# An antibody against cold shock protein CspA, one side chain at a time

Let us begin with an arginine. It sat in a loop of our target, the cold shock protein CspA from Alphaproteobacteria, and both chains of the starting antibody Fv gathered around it. Every structure here was modelled and every binding outcome predicted, with nothing measured.

The target sequence: MAAGTVKWFNAQKGFGFIQPEDGSADAFVHISAVEQAGQQTLSEGQAVTYDLERGRNGKSSAVNLKIG

The starting antibody: VH: QVQLQQPGAELVKPGASVKLSCKASGYGFLIYNYNWVKQRPGQGLEWIGNIFAYDGDTHYNEKFKNKATLTVDTSSSTAYMQLSSLTSDDSAVYYCANDDPYNEYWGQGTLVTVSA VL: DIVMTQAAPSVPVTPGESVSISCRSSKSLKDSNGKDQLYWFLQRPGQSPQLLIYRASNRASGVPDRFSGSGSGTAFTLRISRVEAEDVGVYYCLQAEDVPQTFGAGTKLELK

Antibody residues carry H: for the heavy chain or L: for the light, numbered sequentially along each chain. Residues without a prefix, like our arginine, R56, belong to the target. Each trial made one substitution in the template, meaning the best design so far.

## The arginine loop and the strand before it

In trial 1, the H:D99W variant, set against the template, was a weaker predicted binder. The aspartate, in the third heavy-chain loop, had rested against R56, whereas the tryptophan could not be placed reliably. A bulky, neutral ring may have been a poor exchange for a small acid beside arginine, and the aspartate stayed.

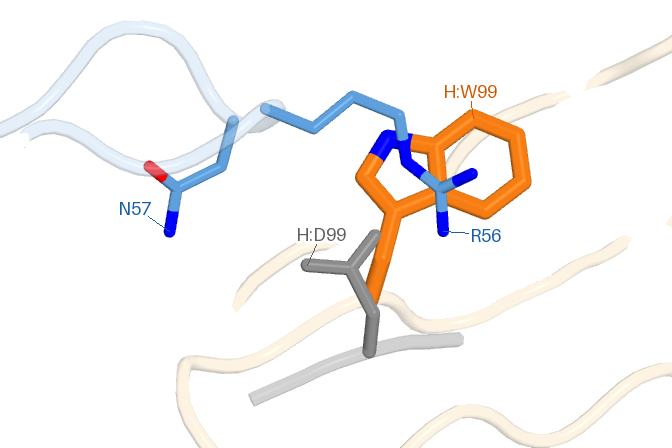
H:D99W near target R56 and N57, with the old side chain in gray, the new one in orange and target residues in blue. Here and below, any dashes link polar atoms that lie close in one sampled model; the text goes by what most predictions agree on, which may be fewer bonds.

The short version for trial 2, L:D31N: likely no change in binding. The aspartate had lain against R54, and the asparagine hydrogen-bonded to E53 instead. L:Q37 also switched from the R54 backbone to E53, while L:R55 lost its salt bridge to E53. Gains and losses perhaps cancelled, and the template stood.

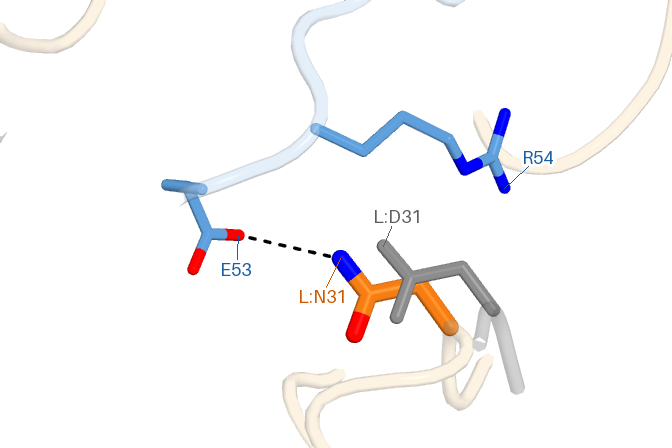
L:D31N beside target E53 and R54.

In simulations of the complex, the L:E97G variant of trial 3 bound about as favorably as the template. The glutamate had held R54 through a salt bridge and a backbone hydrogen bond, and glycine kept neither. Even an attractive charge pair could apparently be spared, though the substitution was not adopted.

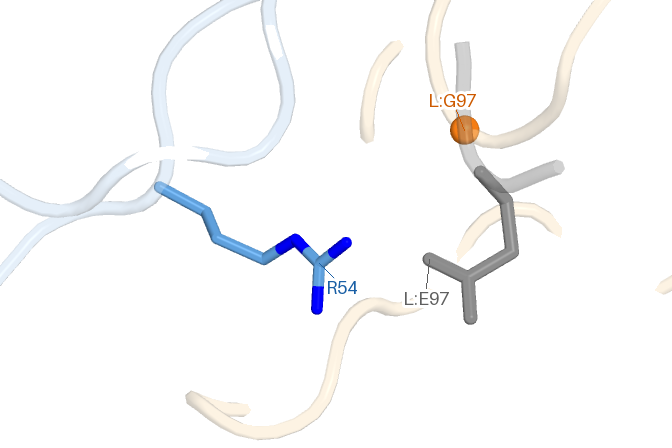
L:E97G beside target R54.

Trial 4, L:N33G, showed essentially unchanged predicted binding. The asparagine's hydrogen bond to the L52 backbone disappeared, as did the one from the H:I31 backbone to H30. Neither seemed to contribute much, and the starting design remained the template.

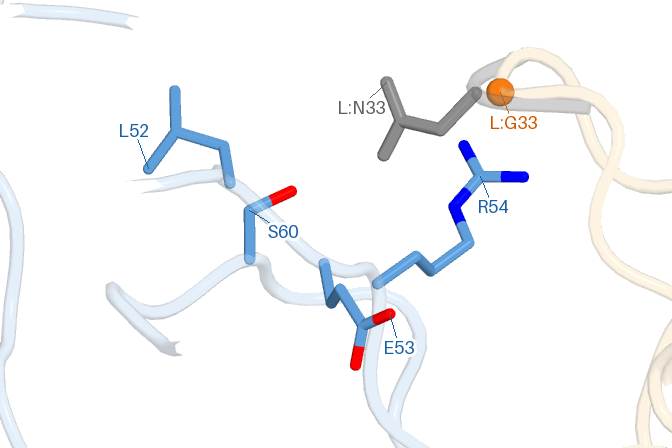
L:N33G with target L52, E53, R54 and S60.

## The heavy-chain loops and the surroundings of R56

In trial 5, the H:G56R variant was predicted to be a stronger binder than the template. Neither glycine nor arginine made lasting contact with the target from this spot in the second heavy-chain loop. Elsewhere, H:N35 gained a hydrogen bond to target R56, but the contacts offered no direct explanation. H:G56R was carried forward.

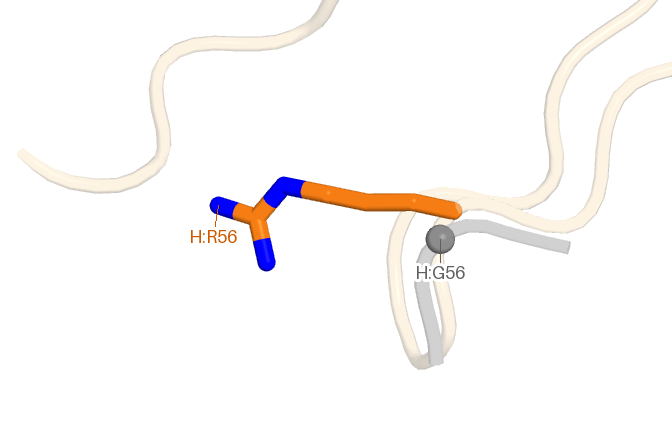
H:G56R, with no target residue close enough to be drawn.

For trial 6, L:Q37D, the short version was likely worse binding. The glutamine had hydrogen-bonded to the R54 backbone, while the aspartate only grazed that residue. H:N35 and H:N50 also lost hydrogen bonds to R56, although H:D99 gained a salt bridge there. Aspartate is shorter and its side chain lacks a hydrogen-bond donor, which probably mattered. Glutamine stayed.

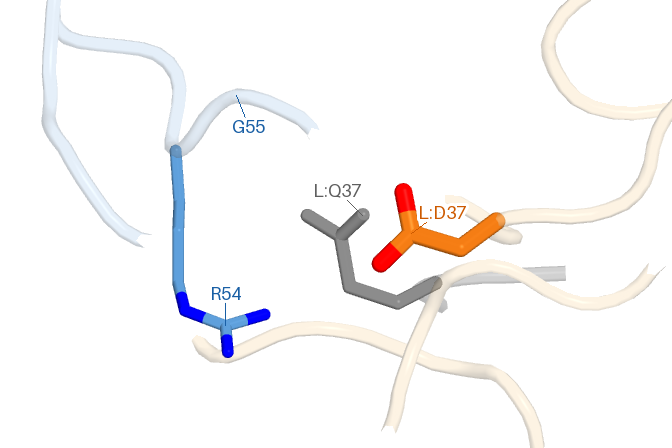
L:Q37D near target R54 and G55.

In trial 7, the simulated H:N35S variant bound about as favorably as the template. The shorter serine scarcely reached R56 and lost the hydrogen bond, while H:D100 gained contact with S32. That cast doubt on the H:N35 bond as the source of the gain in trial 5. The template was unchanged.

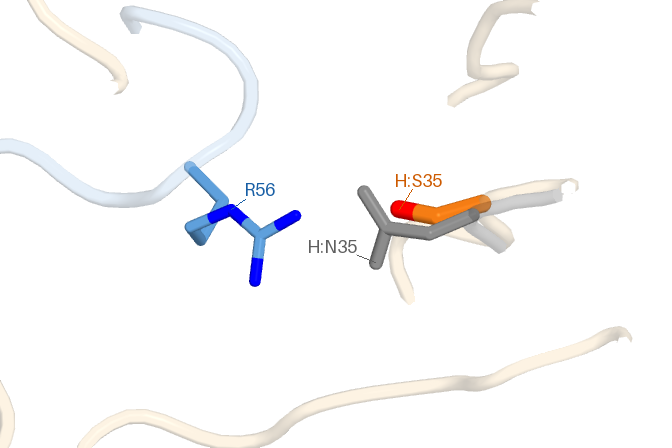
H:N35S beside target R56.

The H:Y102E variant of trial 8 showed far poorer predicted binding. The tyrosine had spread across S32, A33 and Q36 on the target's helix, reached V63 and hydrogen-bonded to the N64 backbone. Glutamate merely brushed Q36 and V63, and neighboring H:P101 lost its own contact with V63. This patch appeared to suit a broad ring much better than a flexible acid, which is costly to strip of water. Tyrosine was retained.

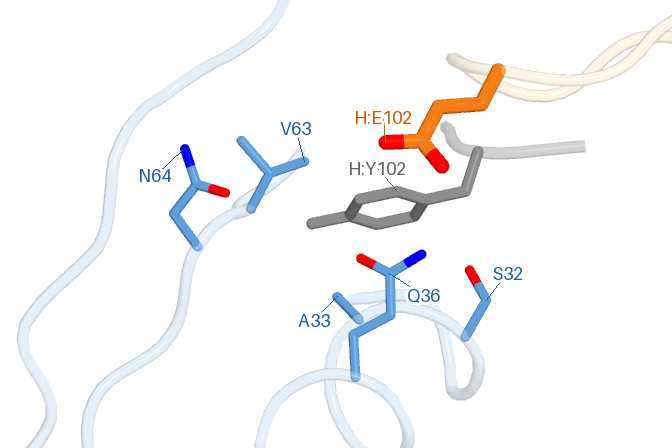
H:Y102E with target S32, A33, Q36, V63 and N64.

Set against the template, H:F52G in trial 9 was a roughly equivalent predicted binder. Removing the ring gave up its packing against K59, and hydrogen bonds to R56 and H30 went too. However, H:N33 found a hydrogen bond to K59 and H:N35 found one to N57, so the neighbors may have compensated. The template kept its phenylalanine.

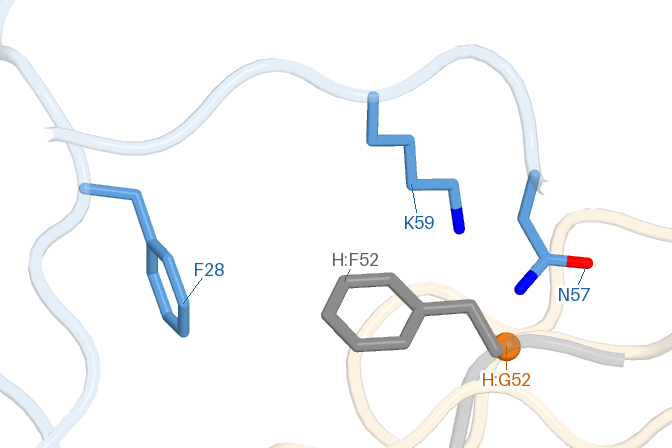
H:F52G near target F28, N57 and K59.

Trial 10, L:Y39H, in short: likely worse binding. Both rings lay against R56, but with histidine present, H:N35 lost its hydrogen bond to that arginine. New heavy-chain contacts with F15 and F17 did not make up the difference. Tyrosine's larger, electron-rich ring was plausibly the better partner for a positive charge, and it stayed.

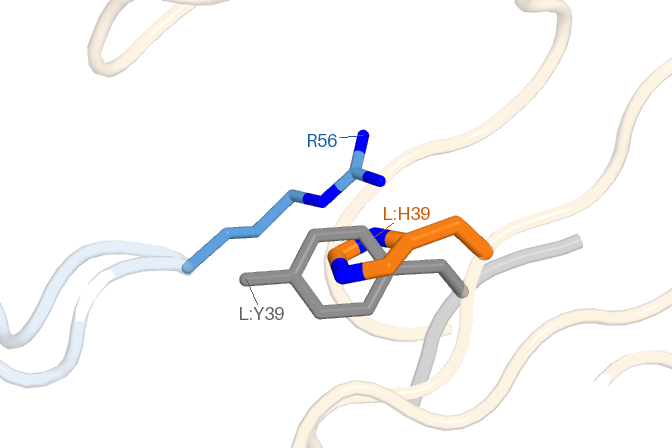
L:Y39H beside target R56.

## The surface from H30 across to R54

In the simulated complex of trial 11, H:Y32F bound about as favorably as the template. Either ring only skimmed H30, and no other contact changed. The hydroxyl seemed to do little at the interface, and the substitution was set aside.

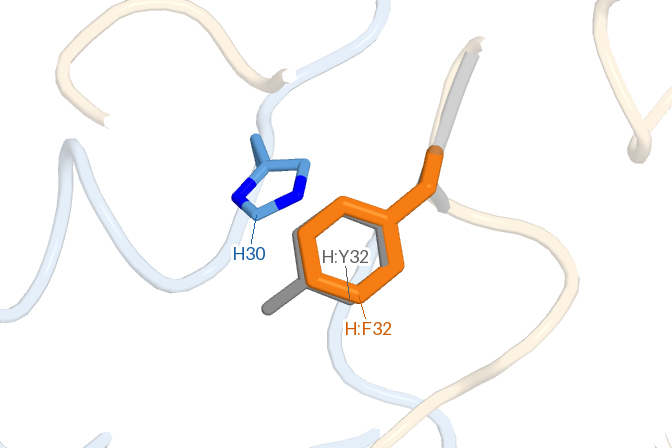
H:Y32F near target H30.

Trial 12, H:P101K, showed much poorer predicted binding. The proline, in the third heavy-chain loop, had nestled against H30 and V63. No dependable placement emerged for lysine, so we can only suspect that its long, charged side chain was hard to accommodate. It was not adopted.

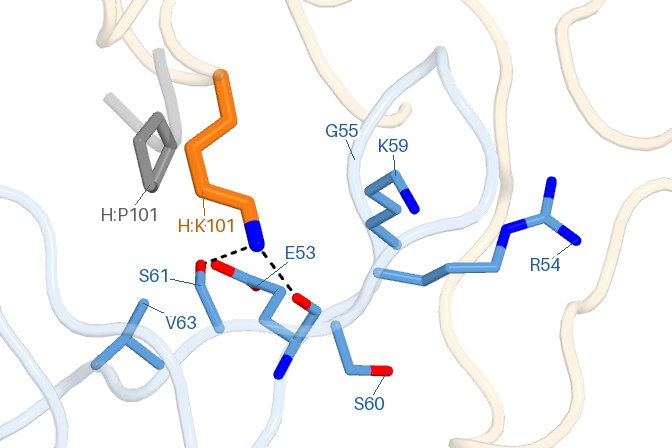
H:P101K among target residues including E53, R54, K59 and V63.

In trial 13, the H:P101I variant, set against the template, was a stronger predicted binder. Isoleucine preserved the contacts with H30 and V63 and reached E53 as well. Elsewhere, H:L30 met F15, H:Y54 met F17 and L:D31 formed a salt bridge with R54, though H:Y102 lost its bond to N64. Taken with the lysine result, this suggested room for a larger side chain if it was compact and nonpolar. H:P101I joined H:G56R in the template.

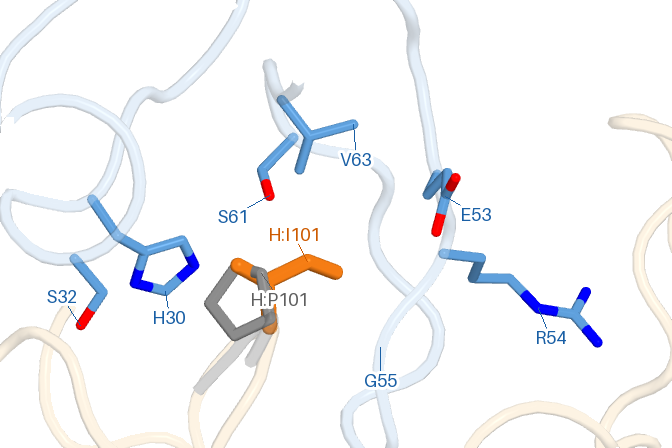
H:P101I among target residues including H30, E53 and V63.

The short version for trial 14, L:D31N on this new template: likely far worse binding. The aspartate now had a salt bridge with R54 to lose, and neutral asparagine hardly touched that residue. H:N35 and H:N50 also lost their hydrogen bonds to R56, though H:D99 and L:A96 gained contacts there. The same substitution had been neutral in trial 2, so the value of this charge apparently depended on the surrounding interface. Aspartate stayed.

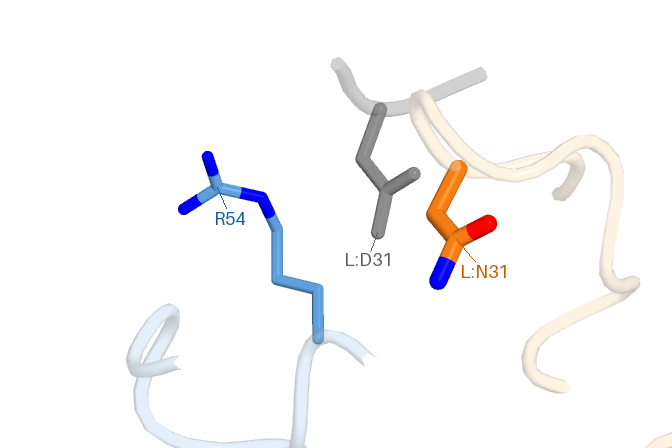
L:D31N beside target R54.

## The helix, the loop at Q12 and the strand at E53

In simulations for trial 15, H:Y27V bound about as favorably as the template. The tyrosine, in the first heavy-chain loop, had leaned on target I31 and hydrogen-bonded to E35, while valine made only glancing contact with Q12. Those helix contacts seemed dispensable, but the template was left as it was.

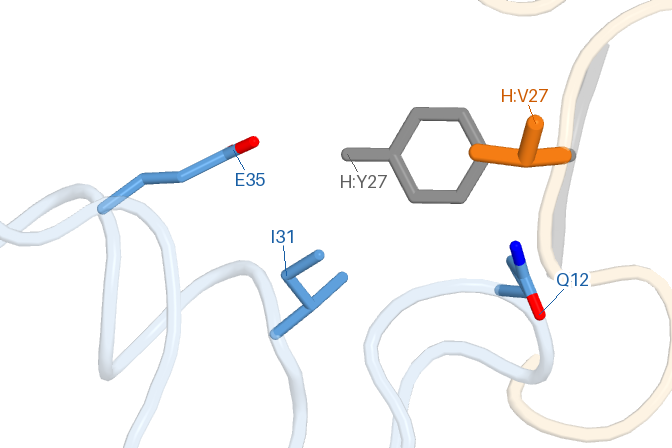
H:Y27V with target Q12, I31 and E35.

The L:R55A variant of trial 16 showed far poorer predicted binding. The arginine had lain along E53 and formed a salt bridge with it, and alanine could barely reach. Heavy-chain contacts with H30, R56 and N57 were lost too. Because the salt bridge had vanished harmlessly in trial 2, the arginine's bulk and support of the wider interface may have mattered alongside its charge. It was retained.

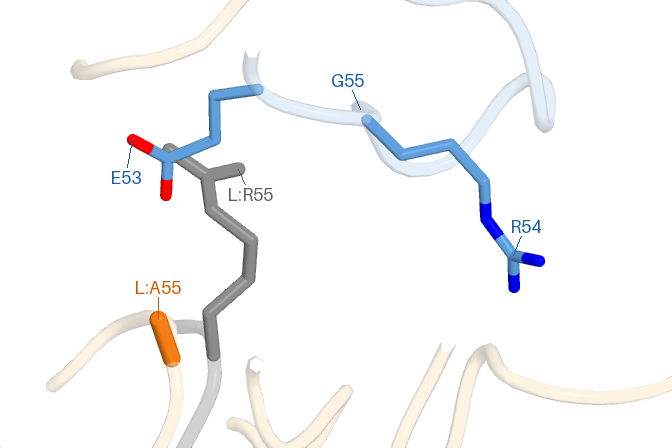
L:R55A near target E53, R54 and G55.

In trial 17, H:G28Y was a stronger predicted binder than the template. Glycine had only brushed K13. Tyrosine settled against Q12, K13, G14 and I31 and hydrogen-bonded to the A11 backbone, so the gain probably came from covering underused surface. It came despite the loss of the L:D31 salt bridge to R54, a caution against explaining trial 14 by that bridge alone. H:G28Y was carried forward.

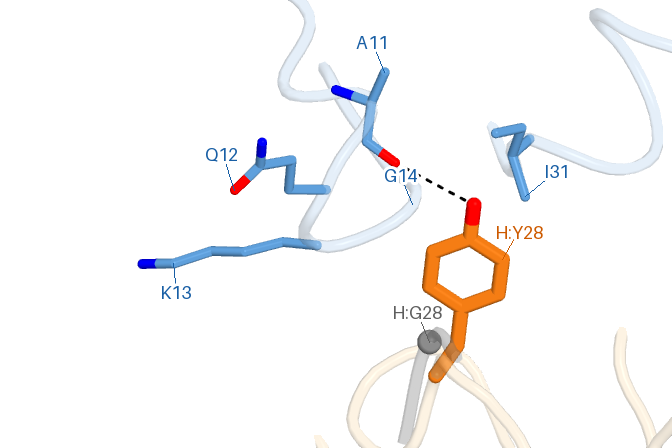
H:G28Y with target A11, Q12, K13, G14 and I31.

Trial 18, H:D100N, in brief: likely worse binding. The aspartate had pressed against H30 and hydrogen-bonded to S32, while asparagine kept only a faint contact with H30. Packing against N57, F28 and L52 was also lost. Since the two side chains are nearly the same size, charge or hydrogen-bonding pattern was the probable difference. Aspartate stayed.

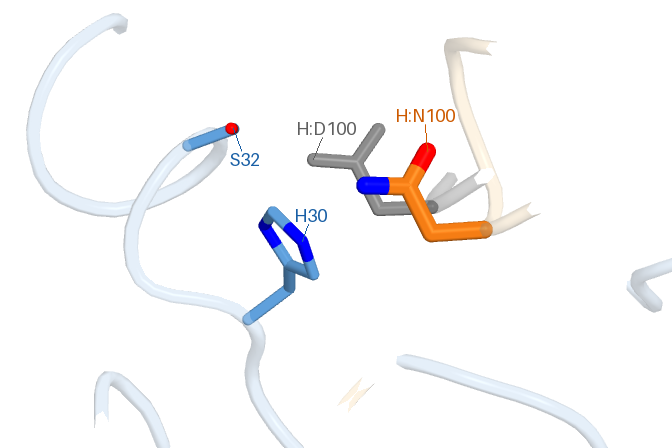
H:D100N beside target H30 and S32.

## The whole interface

The best design combined H:G28Y, H:G56R and H:P101I. It was predicted to bind far better than the starting antibody, and its interface was modelled with confidence.

Its sequence: VH: QVQLQQPGAELVKPGASVKLSCKASGYYFLIYNYNWVKQRPGQGLEWIGNIFAYDRDTHYNEKFKNKATLTVDTSSSTAYMQLSSLTSDDSAVYYCANDDIYNEYWGQGTLVTVSA VL: DIVMTQAAPSVPVTPGESVSISCRSSKSLKDSNGKDQLYWFLQRPGQSPQLLIYRASNRASGVPDRFSGSGSGTAFTLRISRVEAEDVGVYYCLQAEDVPQTFGAGTKLELK

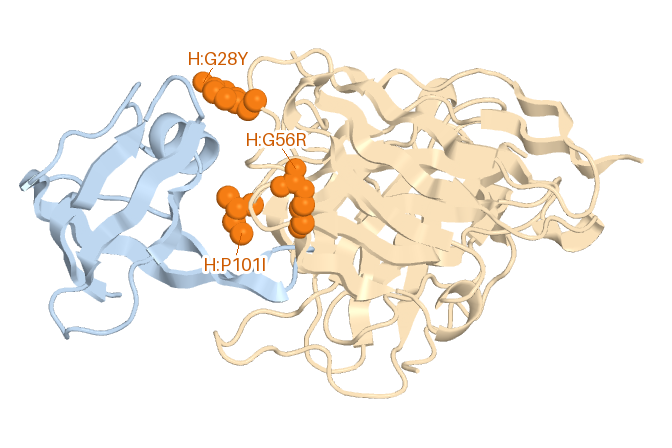
The whole final complex, with the target in pale blue, the antibody in pale orange and the side chains that differ from the start as orange spheres.

So what did this target want? The predictions favored a third heavy-chain loop with small acids at H:D99 and H:D100, facing R56 and H30, a branched nonpolar side chain at H:I101, and an aromatic ring over the helix at H:Y102. They also favored a ring at H:Y28 against the loop around K13 and, for unexplained reasons, arginine at H:R56. In the light chain, they favored a long, positive L:R55 against E53, an acidic L:D31 near R54 once the heavy chain had changed, the reach of L:Q37 to the R54 backbone, and the ring of L:Y39 against R56.

Single substitutions at H:Y27, H:Y32, H:N35, H:F52, L:N33 and L:E97 made little predicted difference, even where contacts vanished. The changes the predictions most strongly advised against were putting glutamate or lysine at the positions facing V63, truncating L:R55, and neutralizing L:D31 in the improved template.